The binder covered a helical surface on the target, a stress-response A/B barrel domain-containing protein from Ustilaginomycotina. The binder was a 117-residue nanobody, numbered sequentially rather than by an antibody scheme, and its starting design could not be placed reliably on the target. All structures and effects here were computed, and none was confirmed by experiment.

Target sequence: MPVVHVVSFKYKDSVSSAERTELYNQFGTFQTECLYTDGKPYILDFQSSTENTSPENAGKGFHHIFISTFPSQDHVKYYLEQDPVHLAFVVKVKPALADAFIYDFEI

Starting design: QVQLQESGGGLVQAGGSLRLSCKASGIESSFDFTTWYRQAPGKERELVALIARDGGSLTVDSVKGRFTISRDNVQNTVYLEMNNLKPEDTAVYYCNAYSKSVGKQYWGQGTQVTVSS

Predicted complex (target, then binder):
Amino acid sequence: MPVVHVVSFKYKDSVSSAERTELYNQFGTFQTECLYTDGKPYILDFQSSTENTSPENAGKGFHHIFISTFPSQDHVKYYLEQDPVHLAFVVKVKPALADAFIYDFEI
Amino acid sequence: QVQLQESGGGLVQAGGSLRLSCKASGIESSFDFTTWYRQAPGKERELVALIARDGGSLTVDSVKGRFTISRDNVQNTVYLEMNNLKPEDTAVYYCNAYSKSVGKQYWGQGTQVTVSS
Repeated sequence: MPVVHVVSFKYKDSVSSAERTELYNQFGTFQTECLYTDGKPYILDFQSSTENTSPENAGKGFHHIFISTFPSQDHVKYYLEQDPVHLAFVVKVKPALADAFIYDFEI
Repeated sequence: QVQLQESGGGLVQAGGSLRLSCKASGIESSFDFTTWYRQAPGKERELVALIARDGGSLTVDSVKGRFTISRDNVQNTVYLEMNNLKPEDTAVYYCNAYSKSVGKQYWGQGTQVTVSS
């Protein structure tokens, strides 16, 4: 079952707009750079945004959203625990975050 | 051609120390990140530590405070310093290096670490 992995970041106030943009763009490279155990890309679909266009004003101050589709729960587990491209990004982004939202569902 | 060579494995008593090396050679010898993995008999391969070109490193909780990853850019070598070794650290240790410019990951052949009680 494919899995949709939704992530949203809320950055610390000390994090500049330039640094936020750099992190956003780096996440955007995962679709080509994250490789599974067979050496092939495995993120099936990717969408992201720097702007919450909802008129409801309920975004809770979150700045960026990223939506990735994986082929299975096994691929999500690898992404989170073993993928060195993703884990190198976690090292970089984690100090910049005030909060994060993560939600997965099967389709 | 790119080659990774691990070295520094061996037999050590519990509480001892080892330093593993992953030396890279070839046309593409500068990598965006280098990762140490290990695989114990009958277990899945697991990530141990990672170091990125731009700084930043991580070690997994099971080895935090005992293992340190570092890089020597002159020697093009990544090290894994392993202190206070335990029998559960016994495994084959592999290095993996990723090059964004080539779009490839490279694996070494592995080096055996055996920790006796």

## Trial 1

Once Lys100Arg was made in CDR3, the binder was predicted to grip the target far more tightly than the starting design. A definite pose emerged, with Arg100 lying against the target's Glu33 in a salt bridge. Lysine is also positive, so arginine's longer reach and broad guanidinium group probably made the difference. The mutation was kept.

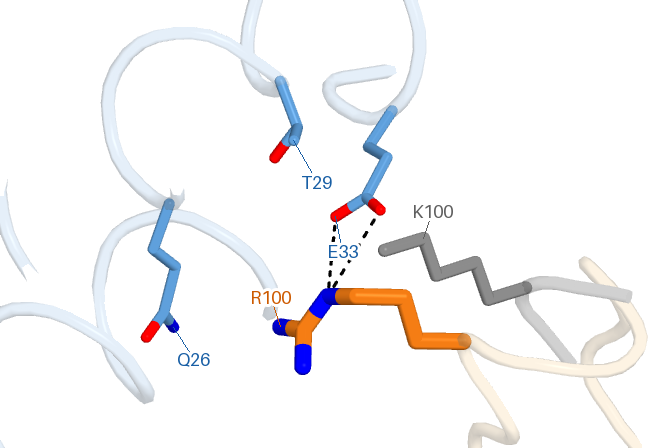
Lys100Arg near the target's Gln26, Thr29 and Glu33, with the old side chain gray, the new one orange and target residues blue. Throughout, dashed lines are the polar contacts of just the one model drawn; the description keeps to bonds found in a majority of the models.

## Trial 2

With Thr35Asp, Leu50Phe, Ala52Pro and Arg100Ser in place, the binder appeared in the model to fall far short of the best design so far. Its pose became uncertain. Serine could not form the salt bridge, and phenylalanine may have crowded Leu50's place against the target's Pro84, Leu87 and Ala88, but no single cause was isolated.

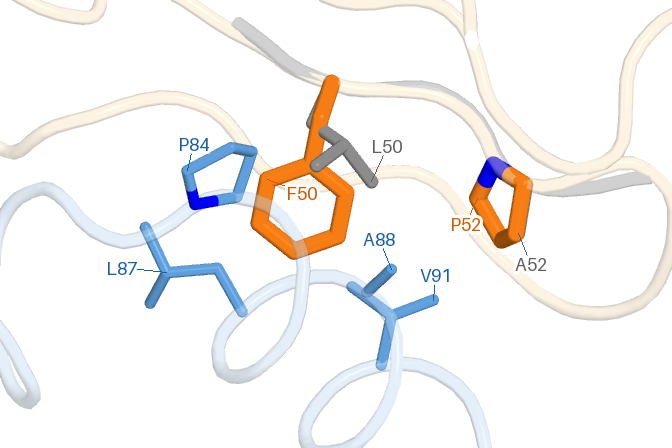
Leu50Phe and Ala52Pro, laid onto the earlier pose, near the target's Pro84, Leu87, Ala88 and Val91.

## Trial 3

The binder bearing Ser57Thr in CDR2 was predicted to stick worse than the best design so far. Serine and threonine both merely grazed the target's Val91, so the contacts did not explain the loss.

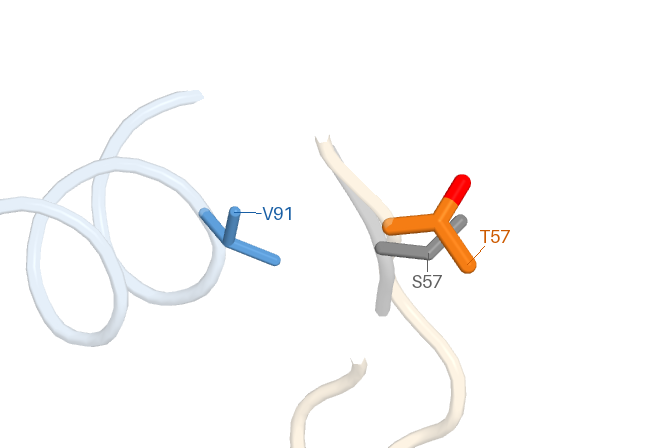
Ser57Thr near the target's Val91.

## Trial 4

For the variant with Phe33Gln, Thr35Ala, Leu58Phe and Arg100Ser, the computed verdict was strongly detrimental. No reliable pose remained. In CDR1, the binder's Phe33 had covered the target's Pro84, Val85 and Ala88, a nonpolar patch probably ill suited to glutamine, although the salt bridge was removed at the same time.

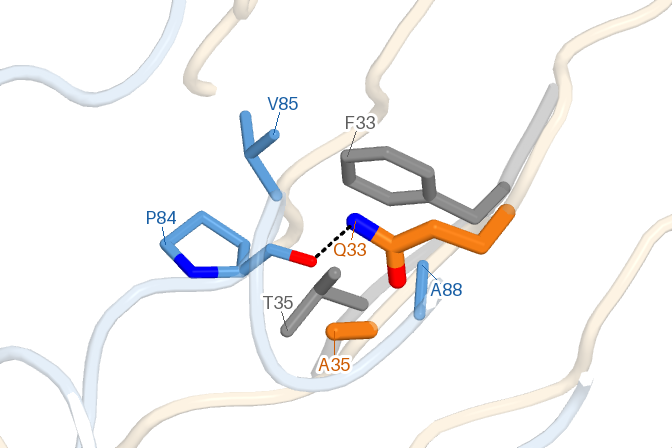
Phe33Gln and Thr35Ala near the target's Pro84, Val85 and Ala88.

## Trial 5

Given Phe33Arg, Leu50Glu, Ser57Ile and Leu58Phe, the binder was expected to bind far less readily than the best design so far. It had no settled pose despite retaining Arg100. Placing two charges where Phe33 and Leu50 had met nonpolar target residues was a plausible cause, since burying a charge means stripping away its water.

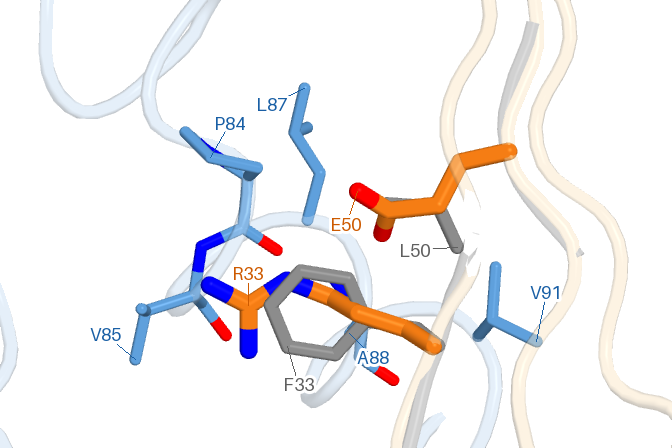
Phe33Arg and Leu50Glu, laid onto the earlier pose, near the target's Pro84, Val85, Leu87, Ala88 and Val91.

## Trial 6

Once Arg100Tyr was made, the modelled grip was looser than that of the best design so far. Tyrosine rested against the target's Gln26 and hydrogen-bonded to it, but the salt bridge to Glu33 was gone. The neutral contact apparently could not replace the charged one, and Arg100 stayed.

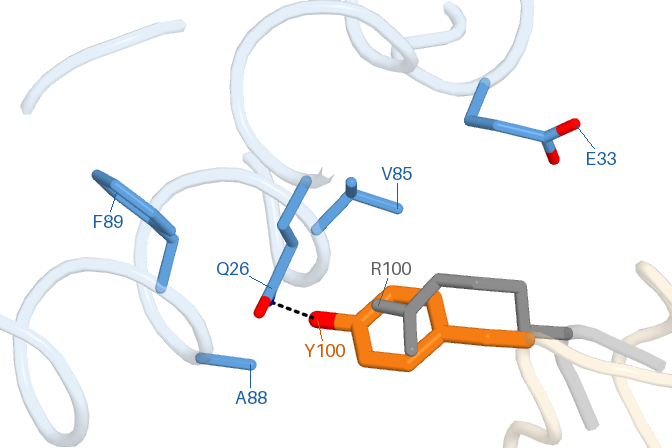
Arg100Tyr near the target's Gln26, Glu33, Val85, Ala88 and Phe89.

## Trial 7

With Thr35Leu, Leu50Val, Ser57Leu and Tyr98Lys in place, the binder was predicted to underperform the best design so far by a wide margin. It could not be positioned with confidence. The shorter valine may have missed some of Leu50's contacts with the target's Pro84, Leu87 and Ala88, but any of the four mutations could have contributed.

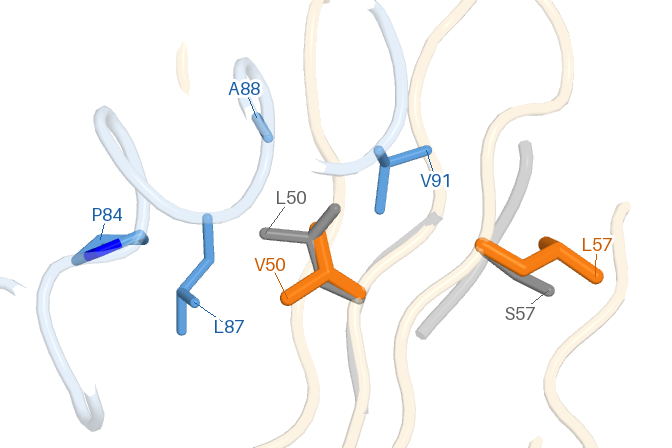
Leu50Val and Ser57Leu, laid onto the earlier pose, near the target's Pro84, Leu87, Ala88 and Val91.

## Trial 8

The binder bearing Ala52Ile in CDR2 was predicted to stick far better than the best design so far. Alanine had only brushed the target's Val91, whereas isoleucine nestled against Ala88, Val91 and Lys92. The larger hydrophobic side chain probably filled space left empty along that helix. The binder's Arg100 also gained contact with the target's Gln26, and Ile52 was carried forward.

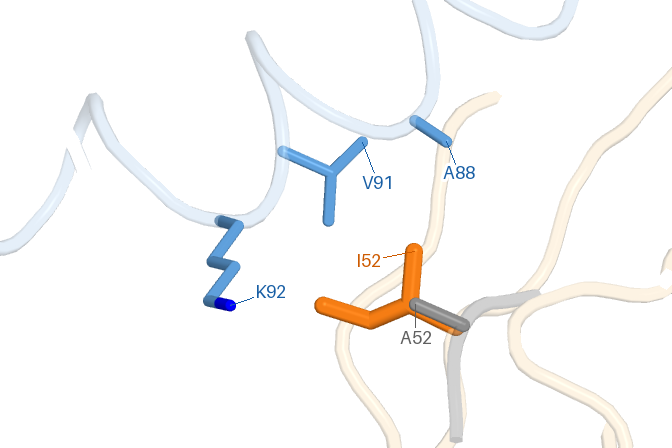
Ala52Ile near the target's Ala88, Val91 and Lys92.

## Trial 9

For the variant with Glu28Ile, Leu58Met, Val102Glu and Gly103Leu, the computed verdict was beneficial. In CDR3, Leu103 reached the target's Glu33, where glycine had made no lasting contact. In CDR2, Met58 kept leucine's contacts with the target's Leu87 and Val91, while binder positions 28 and 102 stayed clear of the target.

Elsewhere, the binder's Tyr98 settled against the target's Val85, and framework residue Leu47 lost its packing against the target's Gln82. The added CDR3 contacts may have helped, but no mutation could be credited alone. All four were kept.

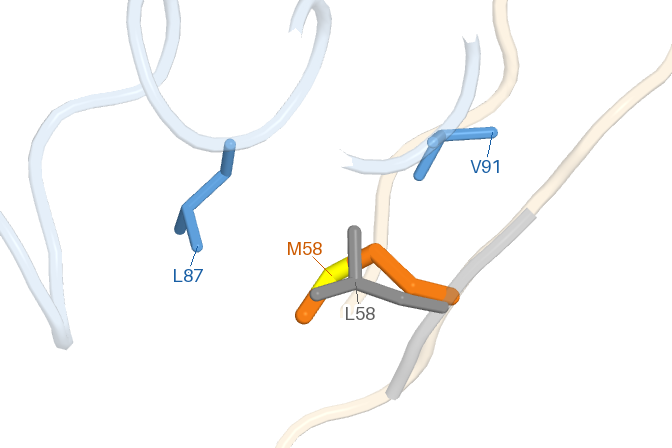
Leu58Met near the target's Leu87 and Val91.

## Trial 10

Given Thr35Leu alone, the binder was expected to bind less readily than the best design so far. This CDR1 position went from skimming the target's Pro84 to pressing against it. The fuller contact did not account for the loss, though leucine may have been too bulky here.

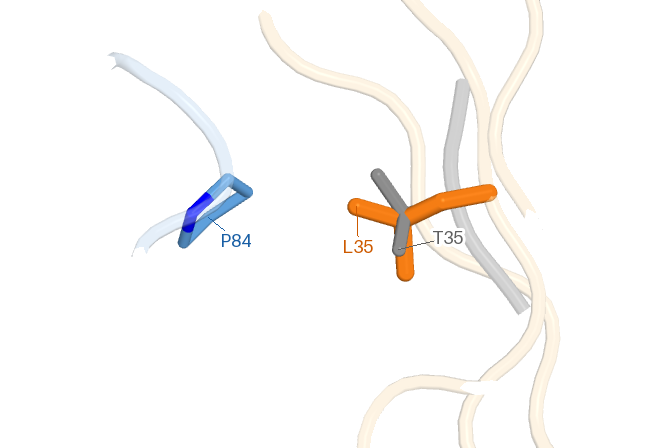
Thr35Leu near the target's Pro84.

## Trial 11

Once Phe33Met, Leu50Tyr, Gly56Tyr and Arg100Glu were made, the predicted grip was far looser than that of the best design so far. The model offered no dependable pose. Glutamate at binder position 100 would be expected to repel the target's Glu33, and two new tyrosines may have crowded CDR2, but these effects could not be separated.

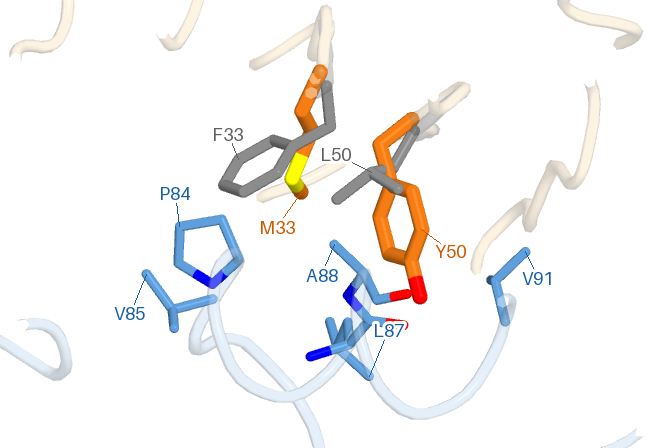
Leu50Tyr and Phe33Met, laid onto the earlier pose, near the target's Pro84, Val85, Leu87, Ala88 and Val91.

## Trial 12

With Phe31Leu, Ser57Thr, Ser99Asn and Gln105His in place, the binder appeared in the model to roughly match the best design so far. Binder positions 31 and 99 stayed off the target, Thr57 grazed its Val91 as serine had, and His105 gained only a glancing contact with its Pro84. The earlier cost of Ser57Thr was either absent or offset in this setting. None of these was kept.

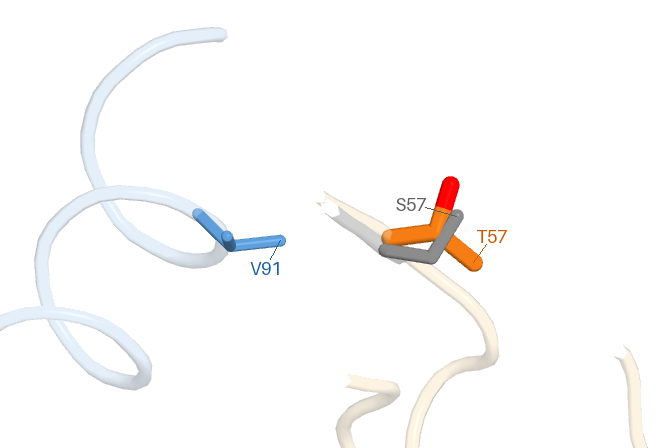
Ser57Thr near the target's Val91.

## Trial 13

The binder bearing Ile52Glu was predicted to stick far worse than the best design so far. Glutamate still met the target's Ala88 and Lys92, but it lost Val91 and formed no salt bridge with the lysine. Together with the result for alanine, this suggested that the site rewarded hydrophobic bulk reaching Val91.

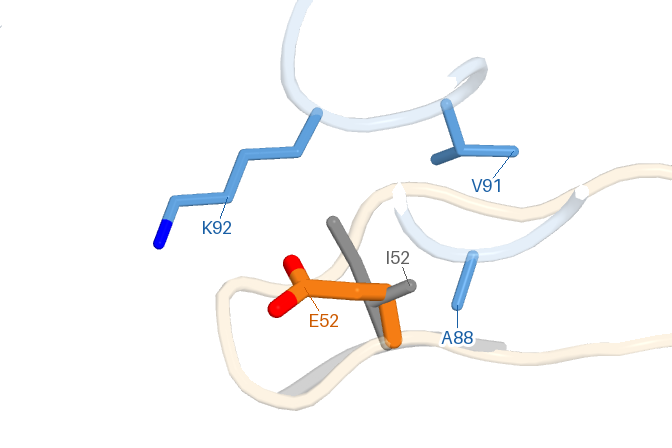
Ile52Glu near the target's Ala88, Val91 and Lys92.

## Trial 14

For the variant with Phe33Ala, Gly56Ile, Ser57Ala and Tyr98Trp, the computed verdict was strongly detrimental. The binder's Ala33 lost the target's Val85 and hardly reached Pro84 and Ala88. Trp98 still lay against the target's Glu33 and Val85 but lacked tyrosine's hydrogen bond to Glu33.

These losses probably outweighed the gains, which included Ile56 against the target's Val91 and a hydrogen bond from the binder's Tyr37 to the backbone of the target's Gln82.

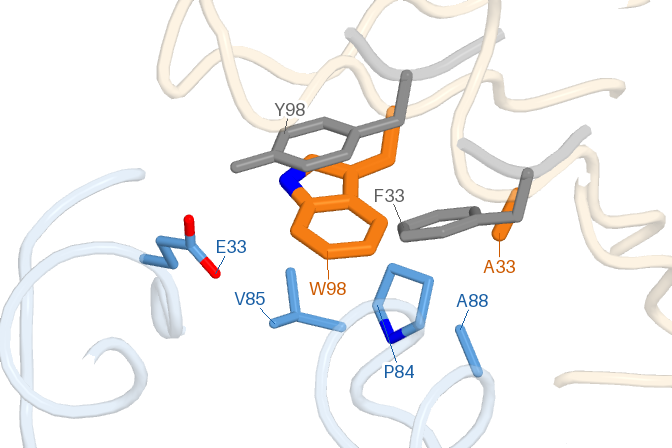
Tyr98Trp and Phe33Ala near the target's Glu33, Pro84, Val85 and Ala88.

## Trial 15

Given Tyr98Lys in CDR3, the binder was expected to bind less readily than the best design so far. Tyrosine had hydrogen-bonded to the target's Glu33 and rested on both Glu33 and Val85. Lysine only brushed them and formed no salt bridge, despite its charge. A new hydrogen bond from the binder's Arg100 to the target's Thr29 apparently did not compensate.

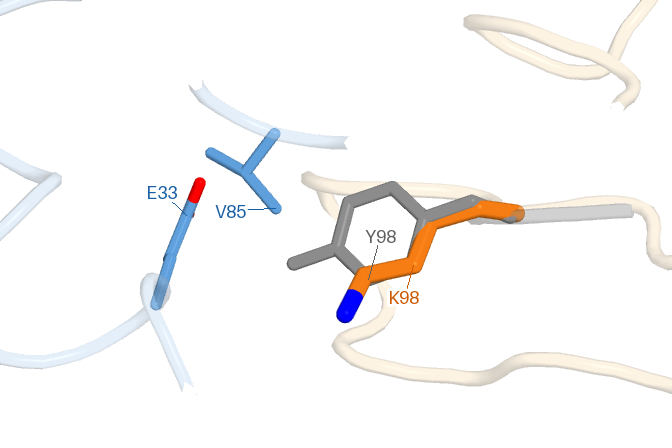
Tyr98Lys near the target's Glu33 and Val85.

## Trial 16

Once Phe33Ile, Leu50Val, Ser57Thr and Arg100Phe were made, the modelled grip was far looser than that of the best design so far. Ile33 kept phenylalanine's target partners, but Val50 traded the target's Pro84 and Ala88 for Leu87. Phe100 lay against the target's Glu33 and Val85 without a salt bridge.

The binder's Leu47 also lost its backbone hydrogen bond to the target's Gln82, and Met58 left the target's Val91. New links from the binder's Tyr37 and Glu44 to the target's Gln82 and Lys77, respectively, seemed insufficient to offset these combined losses.

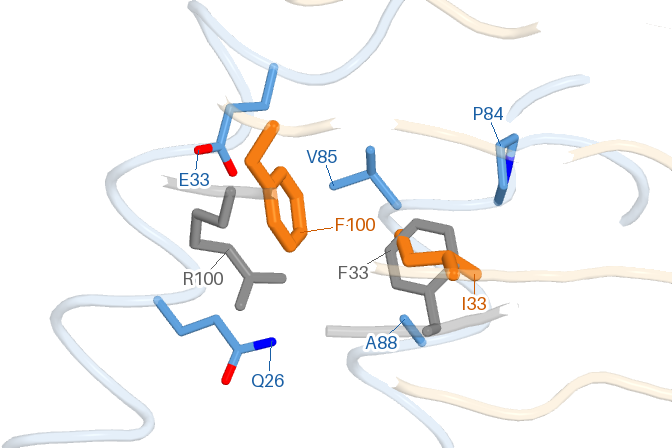
Phe33Ile and Arg100Phe near the target's Gln26, Glu33, Pro84, Val85 and Ala88.

## The final design

The best design overall came from trial 9 and carried Glu28Ile, Ala52Ile, Leu58Met, Lys100Arg, Val102Glu and Gly103Leu. It had a confidently modelled interface and was predicted to bind far better than the starting design.

Final sequence: QVQLQESGGGLVQAGGSLRLSCKASGIISSFDFTTWYRQAPGKERELVALIIRDGGSMTVDSVKGRFTISRDNVQNTVYLEMNNLKPEDTAVYYCNAYSRSELKQYWGQGTQVTVSS

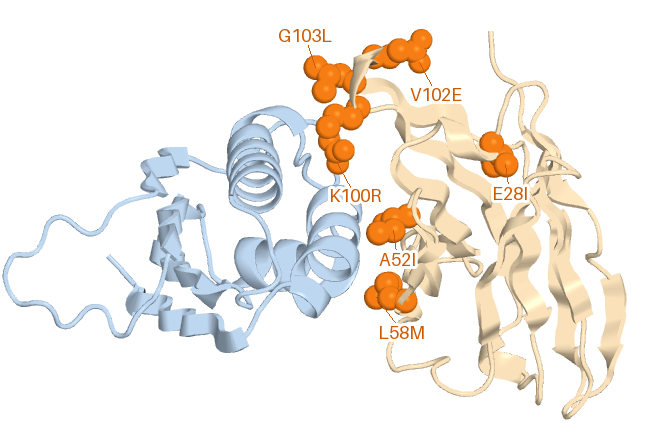
The final complex, with the target pale blue, the binder pale orange and side chains that differ from the start as orange spheres.

## What this target wants

The predictions favored hydrophobic cover for the target's helix from Pro84 to Lys92. The clearest evidence was for isoleucine at binder position 52, spanning the target's Ala88, Val91 and Lys92. The binder's Phe33, Leu50 and Met58 completed that cover, though they were changed only in groups, and framework Leu47 added nonpolar contacts and a backbone hydrogen bond to the target's Gln82.

Around the target's Glu33, the predictions favored arginine at binder position 100 for a salt bridge and tyrosine at 98 for a hydrogen bond and ring packing, with Leu103 alongside. They argued against lysine at 98 or 100, tyrosine at 100, alanine or glutamate at 52, leucine at 35 and, less consistently, threonine at 57. Every variant that replaced the binder's Phe33 or Leu50 also fared far worse in the model, so the predictions favored leaving both intact.